Q: What chemical problem does this site on the PUA-like domain from Ostreococcus tauri pose for a 67-residue minibinder?

Target: MTTTDDDALALEVQPPYAAMLVDGEKTMDVRAYASERAWRTPCRVWVVETSGGTHGRAVLGESWTSEDGEAMFNDEGDDGAGPRARVIGWIELGGTTEYRDGAAFDADAERHRVDESSAYYPDFKSGGTWYGWHVVRAARVDDAPAVVSQRRLFRSVHAIRFKA

Starting binder: GTTTYKEIKNEKDIEKAEEIVEELKEEAKKGGSLKIKLIQDKKKRTNVIVTQSNGNQIIFILPPSQQ

Predicted starting complex, target first:
């Protein structure tokens, strides 16, 4: 991902975890790869909650060309399908932890809030390493403006600009 | 057309996938098209489905919690 000084950073998160992050209940964001930034210096990212609580449809499964990718987020129902995603707050990410097996992961459940019943529980049998991105501060923001996004195909962290 | 599956497990896989898609976009500019679709599968993994105008597909499978 490439950002400029005028861009803000966003992180896409699905319910219920997005709300947990901005409310401070979840202090570890779990990914199957290390952040390109490693969050060595705390960095604010805006939490974009996807509207696809059912099947993830609002974020995933819509077709678009590479030329249309910038317009993936709509906060309004102007396309008739309702909101696709919206900013609900921000978090500051400051550090990472590696989880090498399920025992290590489960021991940190109070921070990440992902239990074995979740569809997002890591598949440690696959032999991969999962990472927790540390949330050092968080805040909920109500009624945030819509965003224009340079959404990335393969990464959750991307550049946004707030509209109006 | 053919369908190729590529599992994304780490940052190197992401970088490679980004390079592949950019190459396909450049090829499409020469007289074709490239269709990209994102679908979540039953395991909550994002599938990035890249289809060239000749019908060949590459499906990148990301781990759960990718957008």
């Amino acid at each position: 991902m490439t950002t400029t000084d005028d861009d803000a950073l966003a992180l896409e998160v699905q319910p219920p975890y997005a709300a947990m992050l901005v409310d401070g209940e979840k202090t570890m964001d779990v990914r199957a790869y290390a952040s390109e930034r490693a969050w060595r210096t705390p960095c604010r990212v805006w939490v974009v909650e996807t509207s696809g609580g059912t099947h993830g449809r609002a974020v995933l499964g819509e077709s678009w060309t590479s030329e249309d990718g910038e317009a993936m987020f709509n906060d309004e129902g102007d396309d008739g399908a309702g909101p696709r995603a919206r900013v609900i707050g921000w978090i500051e990410l400051g550090g990472t932890t590696e989880y090498r097996d399920g025992a290590a992961f489960d021991a940190d459940a109070e921070r990440h809030r992902v239990d074995e019943s979740s569809a997002y529980y890591p598949d440690f049998k696959s032999g991969g390493t999962w990472y927790g991105w540390h949330v050092v501060r968080a805040a909920r923001v109500d009624d945030a403006p819509a965003v224009v996004s340079q959404r990335r195909l393969f990464r959750s962290v991307h550049a946004i600009r707030f509209k109006a | 057309g053919t369908t190729t599956y590529k599992e994304i497990k780490n940052e190197k896989d992401i970088e490679k996938a980004e390079e592949i898609v950019e190459e396909l976009k450049e090829e499409a500019k020469k007289g074709g098209s490239l269709k990209i679709k994102l679908i979540q599968d039953k395991k909550k993994r994002t599938n990035v489905i890249v289809t060239q105008s000749n019908g060949n597909q590459i499906i990148f499978i990301l781990p759960p919690s990718q957008q």

A: It mixes exposed backbone and oily side chains with charged groups, so a binder must cover the hydrophobic parts without stranding charges or hydrogen-bonding partners. All structures and binding outcomes here are computed, not measured. Swapped residues always belong to the binder, and the residues they touch belong to the target.

Q: How does E11K+L38F+Q40H+K44Y fare? E11 grazes Y33, A34 and R155, L38 pairs backbones with G61 and rests on W64, Q40 meets L60, and K44 lies on A119 and Y120.

A: It is computed to be strongly unfavorable against the start. No reliable binding arrangement emerges, so no single swap can be blamed.

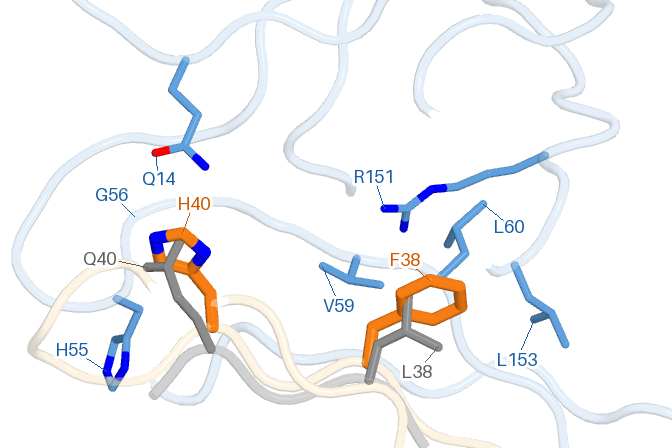
L38F and Q40H near target H55, V59, L60 and L153, with old side chains gray, new ones orange and target residues blue. Here and below, any dashes link polar atoms that lie close in one sampled model; the text follows the consensus of the predictions, so the two can differ.

Q: What about E11K+I14E+F60I+Q66E? Besides E11's light contacts, I14 leans on Y33 and R155, F60 on F154, and Q66 brushes R31.

A: This too is computed to be strongly unfavorable, with no dependable placement. Charging one hydrophobic contact and shrinking another may weaken the grip around target Y33 and F154.

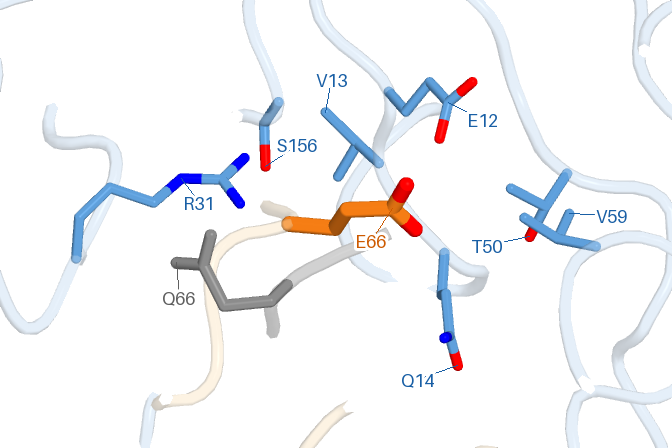
Q66E, overlaid on the earlier pose, near target E12, Q14 and R31.

Q: And I14Y+V21L+L38H+Q67E? I14 and L38 sit as before, V21 touches F154, and Q67 skims residues including E12 and Q14.

A: The combination is computed to be very unfavorable. The binder shifts: Y14 adds F154, L21 moves to W64 and L153, and H38 meets R57 without the G61 pairing. E67 forms a salt bridge with K26 but approaches the like-charged D29. Binder K44 and P64 both leave target Y120, which may contribute.

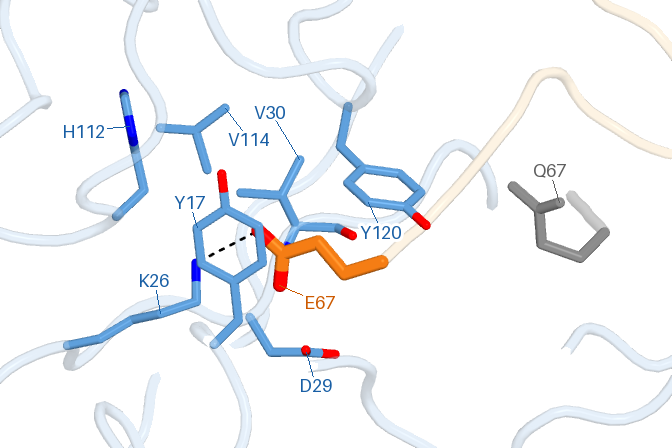
Q67E near target Y17, K26, D29 and V30, with the old binder overlaid on the new pose.

Q: Take E23K+L38I+K44H+N47H. E23 and N47 have no lasting contacts, L38 holds G61 and W64, and K44 covers A119 and Y120.

A: It is computed to be roughly neutral, so the start remains the current lead. I38 lies against L60, H44 keeps both partners, and the other two stay unengaged. Similar packing is probably preserved.

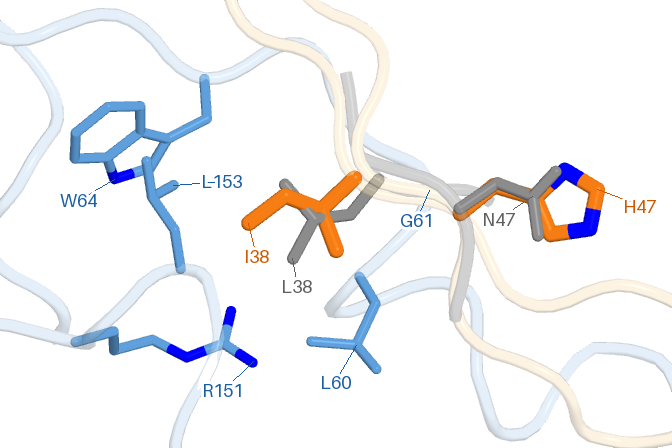
L38I and N47H near target L60, G61 and W64.

Q: What of E11Q+L38H+Q40V+V48M? V48 rests on F154, Q40 on L60, and E11 and L38 have their starting contacts.

A: That design is computed to be unfavorable. Q11 hydrogen-bonds to the A34 backbone, V40 finds H55 and M48 adds L153. However, H38 only grazes the target and binder K44 leaves Y120, losses that may outweigh the gains.

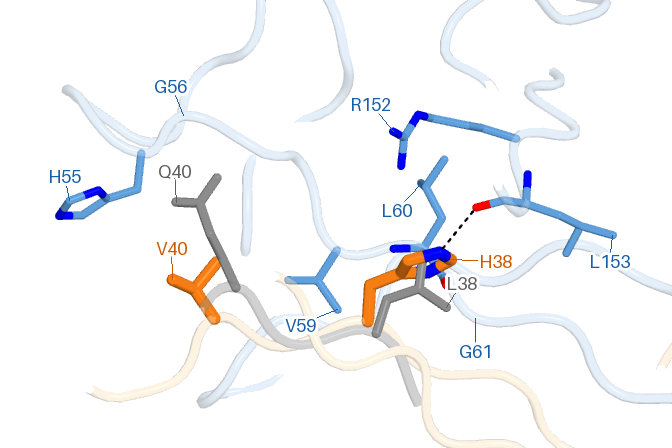
L38H and Q40V near target H55, V59, L60 and G61.

Q: How about I39F alone, where the isoleucine on the binder's second strand sits against G61?

A: The swap is computed to be favorable and gives a new current lead. F39 merely brushes R57, while binder Q67 gains target Y17 and Y120. The benefit may be indirect, since the ring's own contacts do not explain it.

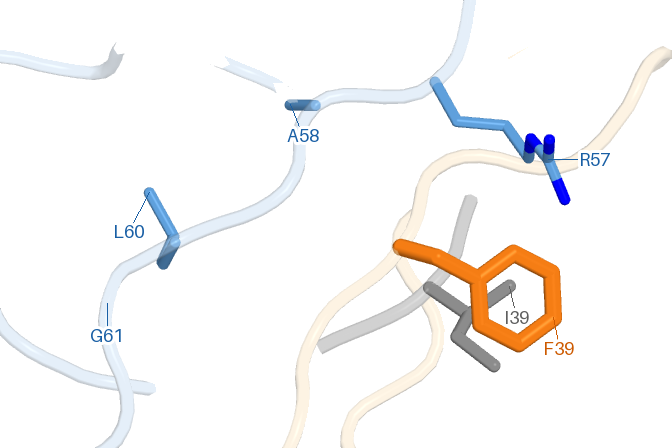
I39F near target R57, A58, L60 and G61.

Q: What does K35Q+L38V+L62Q+Q67R do to that lead? K35 grazes W64, L38 now only grazes L153, L62 rests on F154, and Q67 touches Y17, V30, V114 and Y120.

A: Together they are computed to be favorable, and all four are carried forward. The binder repositions. Q62 keeps F154 and hydrogen-bonds to its backbone. R67 forms a salt bridge with E12 and bonds to Q14 and the R152 and L153 backbone, despite the nearby positive R151. Q35 and V38 touch only lightly. The added polar bonds plausibly help, though no swap is isolated.

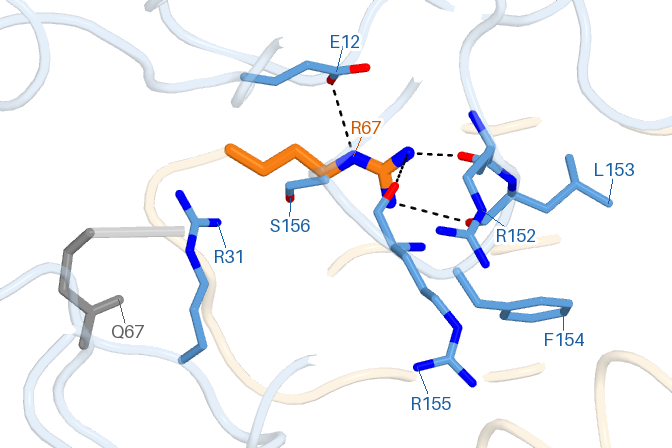
Q67R near target E12, R152 and L153, with the old binder overlaid on the new pose.

Q: And Q66M? This tail glutamine hydrogen-bonds to Q14 through backbone and lies on Y17 and Y120.

A: The effect is computed to be about neutral, and Q66 stays. Methionine retains the backbone pairing and both tyrosines while adding V13, suggesting the amide side chain is dispensable.

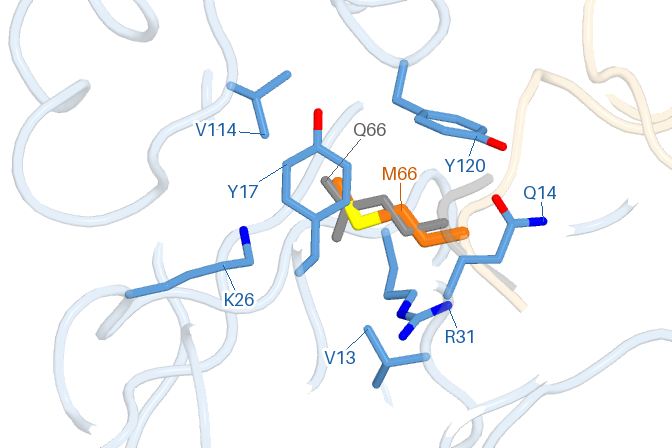
Q66M near target V13, Q14, Y17 and Y120.

Q: What happens with E18M? This helix glutamate forms salt bridges with R152 and R155 and touches F154.

A: It is computed to be strongly unfavorable. M18 keeps only F154, the binder shifts, and its R67 loses E12 and Q14. A negative charge beside the two target arginines may help orient the helix.

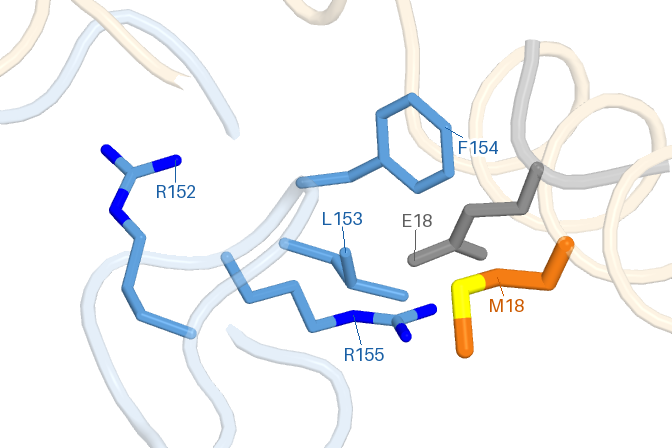
E18M near target R152, F154 and R155.

Q: Consider E11D+E15V+V21I+F39D. E11 now has a salt bridge to R155, E15 grazes R155, V21 touches L153 and F154, and F39 skims T54.

A: The set is computed to be very unfavorable. D11 turns to A34, V15 still grazes R155, I21 keeps only F154, and D39 meets R57. Binder R67 again loses E12 and Q14, so disruption of the tail may matter.

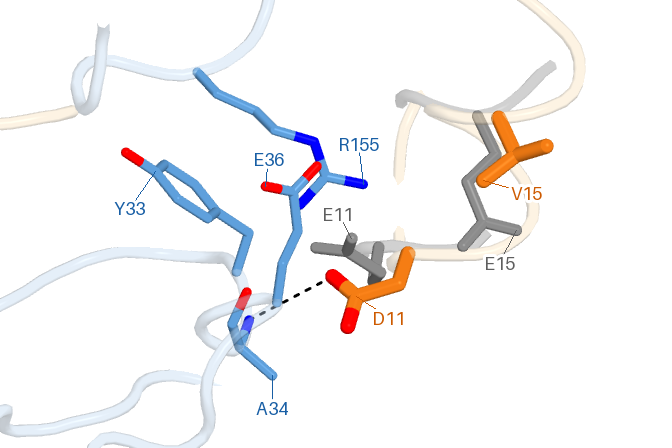
E11D and E15V near target Y33, A34 and R155.

Q: What about K44V, on the third strand against A119 and Y120?

A: It is computed to be unfavorable. Valine keeps both partners, but binder Q62 loses its bond to the F154 backbone. Local contacts offer no clear explanation.

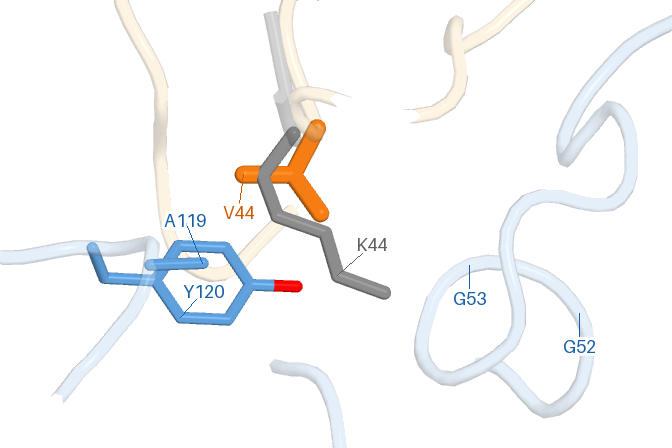
K44V near target A119 and Y120.

Q: And I14T+A17G+K37H+P63S? I14 meets Y33 and R155, A17 meets F154, K37 touches V59, and P63 sits on A32 and W130.

A: This design is computed to be strongly unfavorable and has no trustworthy docked structure. Several swaps remove hydrophobic surface, and glycine may also loosen the helix.

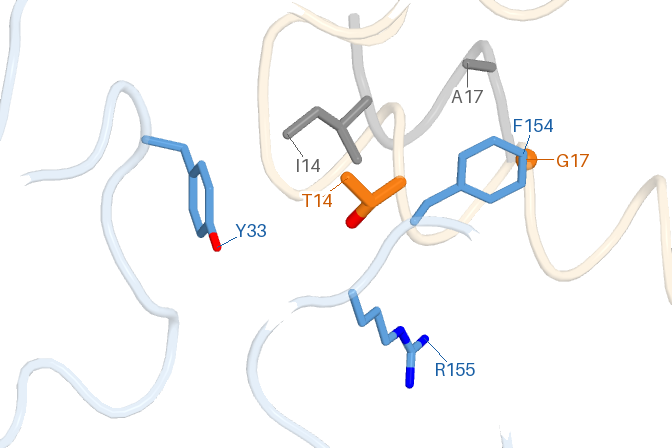
I14T and A17G near target Y33, F154 and R155.

Q: How does A17F+E18R fare? Both old residues touch F154, and E18 pairs with R152 and R155.

A: The pair is computed to be highly unfavorable, again without a reliable placement. Phenylalanine may crowd target F154, and arginine would face two like charges.

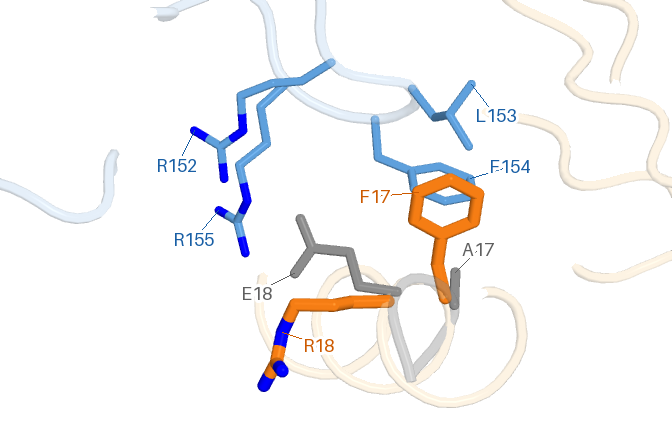
A17F and E18R, overlaid on the earlier pose, near target R152, F154 and R155.

Q: What of K9R+V21M+I36S+Q40H? K9 brushes the A32 and S126 area, V21 touches L153 and F154, I36 touches L153, and Q40 bonds to Q14 and rests on G53.

A: It is computed to be strongly unfavorable. R9 stays peripheral, and M21 and S36 keep their partners, but H40 only skims T54 and H55. Binder K44 also leaves A119 and Y120. Those losses, or serine's smaller surface, could be responsible.

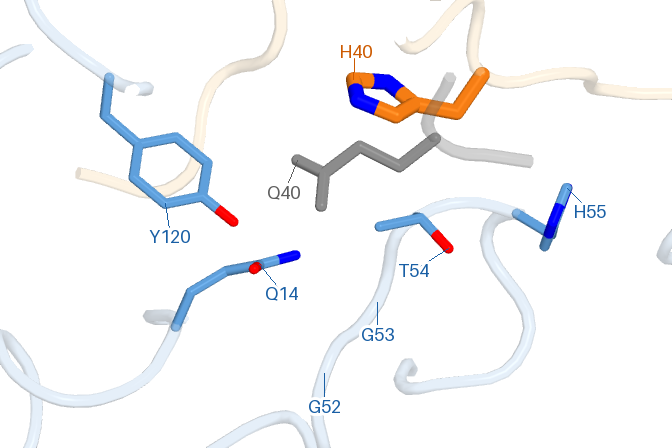
Q40H near target Q14, G53, T54 and H55.

Q: And K25E, at a helix position with no persistent target contact?

A: This single swap is computed to be very unfavorable. E25 has no persistent contact either, so contacts cannot explain it. Longer-range repulsion from acidic target residues such as E70 is one possibility.

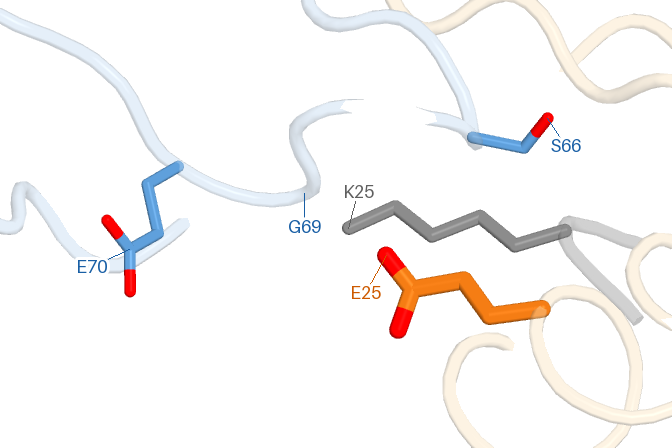
K25E near target S66, G69 and E70.

Q: What about F39K+R67Q? F39 grazes T54, while R67 bonds to E12, Q14, R152 and L153.

A: The design is computed to be unfavorable. K39 finds no stable partner, and Q67 only brushes its neighbors. Losing the arginine's bonds is a likely cause, though removing the ring may contribute.

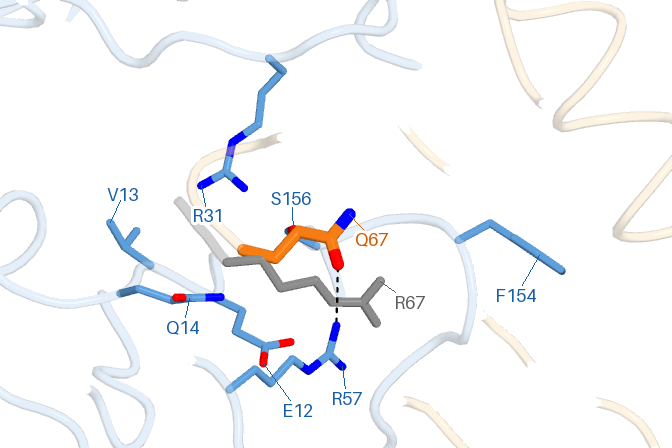
R67Q near target E12, Q14 and R31.

Q: How about Q40E, given that the glutamine bonds to Q14 and rests on G53?

A: It is computed to be unfavorable. E40 bonds to Y120 instead, while binder Q66 loses Y120 and binder R67 loses Q14. Glutamate cannot donate a side-chain hydrogen bond, which may unsettle this network.

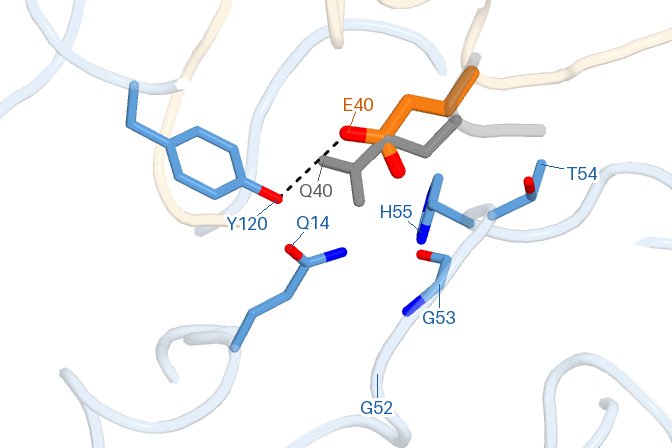
Q40E near target Q14, G53 and Y120.

Q: And E18D+S65N? E18 holds R152, R155 and F154, while S65 hydrogen-bonds to Q14 and R31.

A: The pair is computed to be favorable and becomes the current lead. D18 keeps F154 without the salt bridges, so those appear dispensable, though its charge may still help. N65 bonds to the A32 backbone. Binder E11 gains a bond to A34, I14 reaches F154, and V38 pairs backbones with V59. The overall fit may improve, but neither swap can be credited alone.

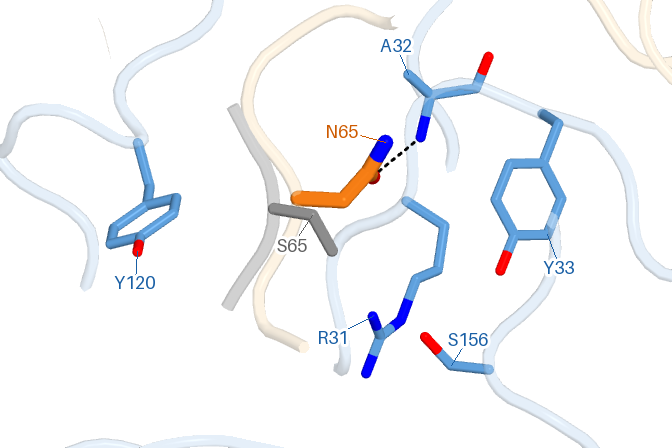
S65N near target R31, A32 and Y33.

Q: Which design is best overall?

A: This lead, carrying E18D+K35Q+L38V+I39F+L62Q+S65N+Q67R. It is computed to be far more favorable than the start, with a confidently modelled interface.

Final binder: GTTTYKEIKNEKDIEKADEIVEELKEEAKKGGSLQIKVFQDKKKRTNVIVTQSNGNQIIFIQPPNQR

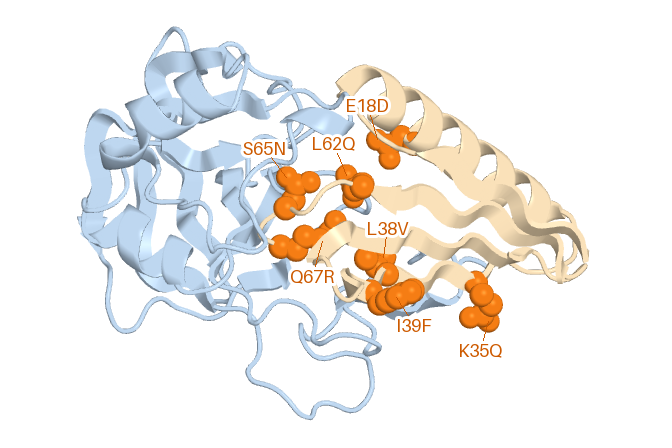
The final complex, with the target pale blue, the binder pale orange and side chains that differ from the start as orange spheres.

Q: What does this target want from a binder?

A: The predictions favor hydrophobic cover for target L153 and F154, supplied by binder I8, I14, A17, V21, I36, V48 and F60, with Q62 adding a backbone bond. They also favor backbone pairing of binder L34, I36 and V38 along the target stretch from V59 to W64. On the binder, an aliphatic residue suits position 38, phenylalanine 39, glutamine 40, and an acid 18. Binder K44, P64 and Q66 cover target Y120, and R67 suits target E12 and nearby backbone.

The single swaps predicted to hurt are methionine at binder position 18, glutamate at 25 or 40, and valine at 44. More tentatively, since the evidence comes from combined swaps, the predictions argue against rings at 38, polar residues at 14, and replacing the small A17.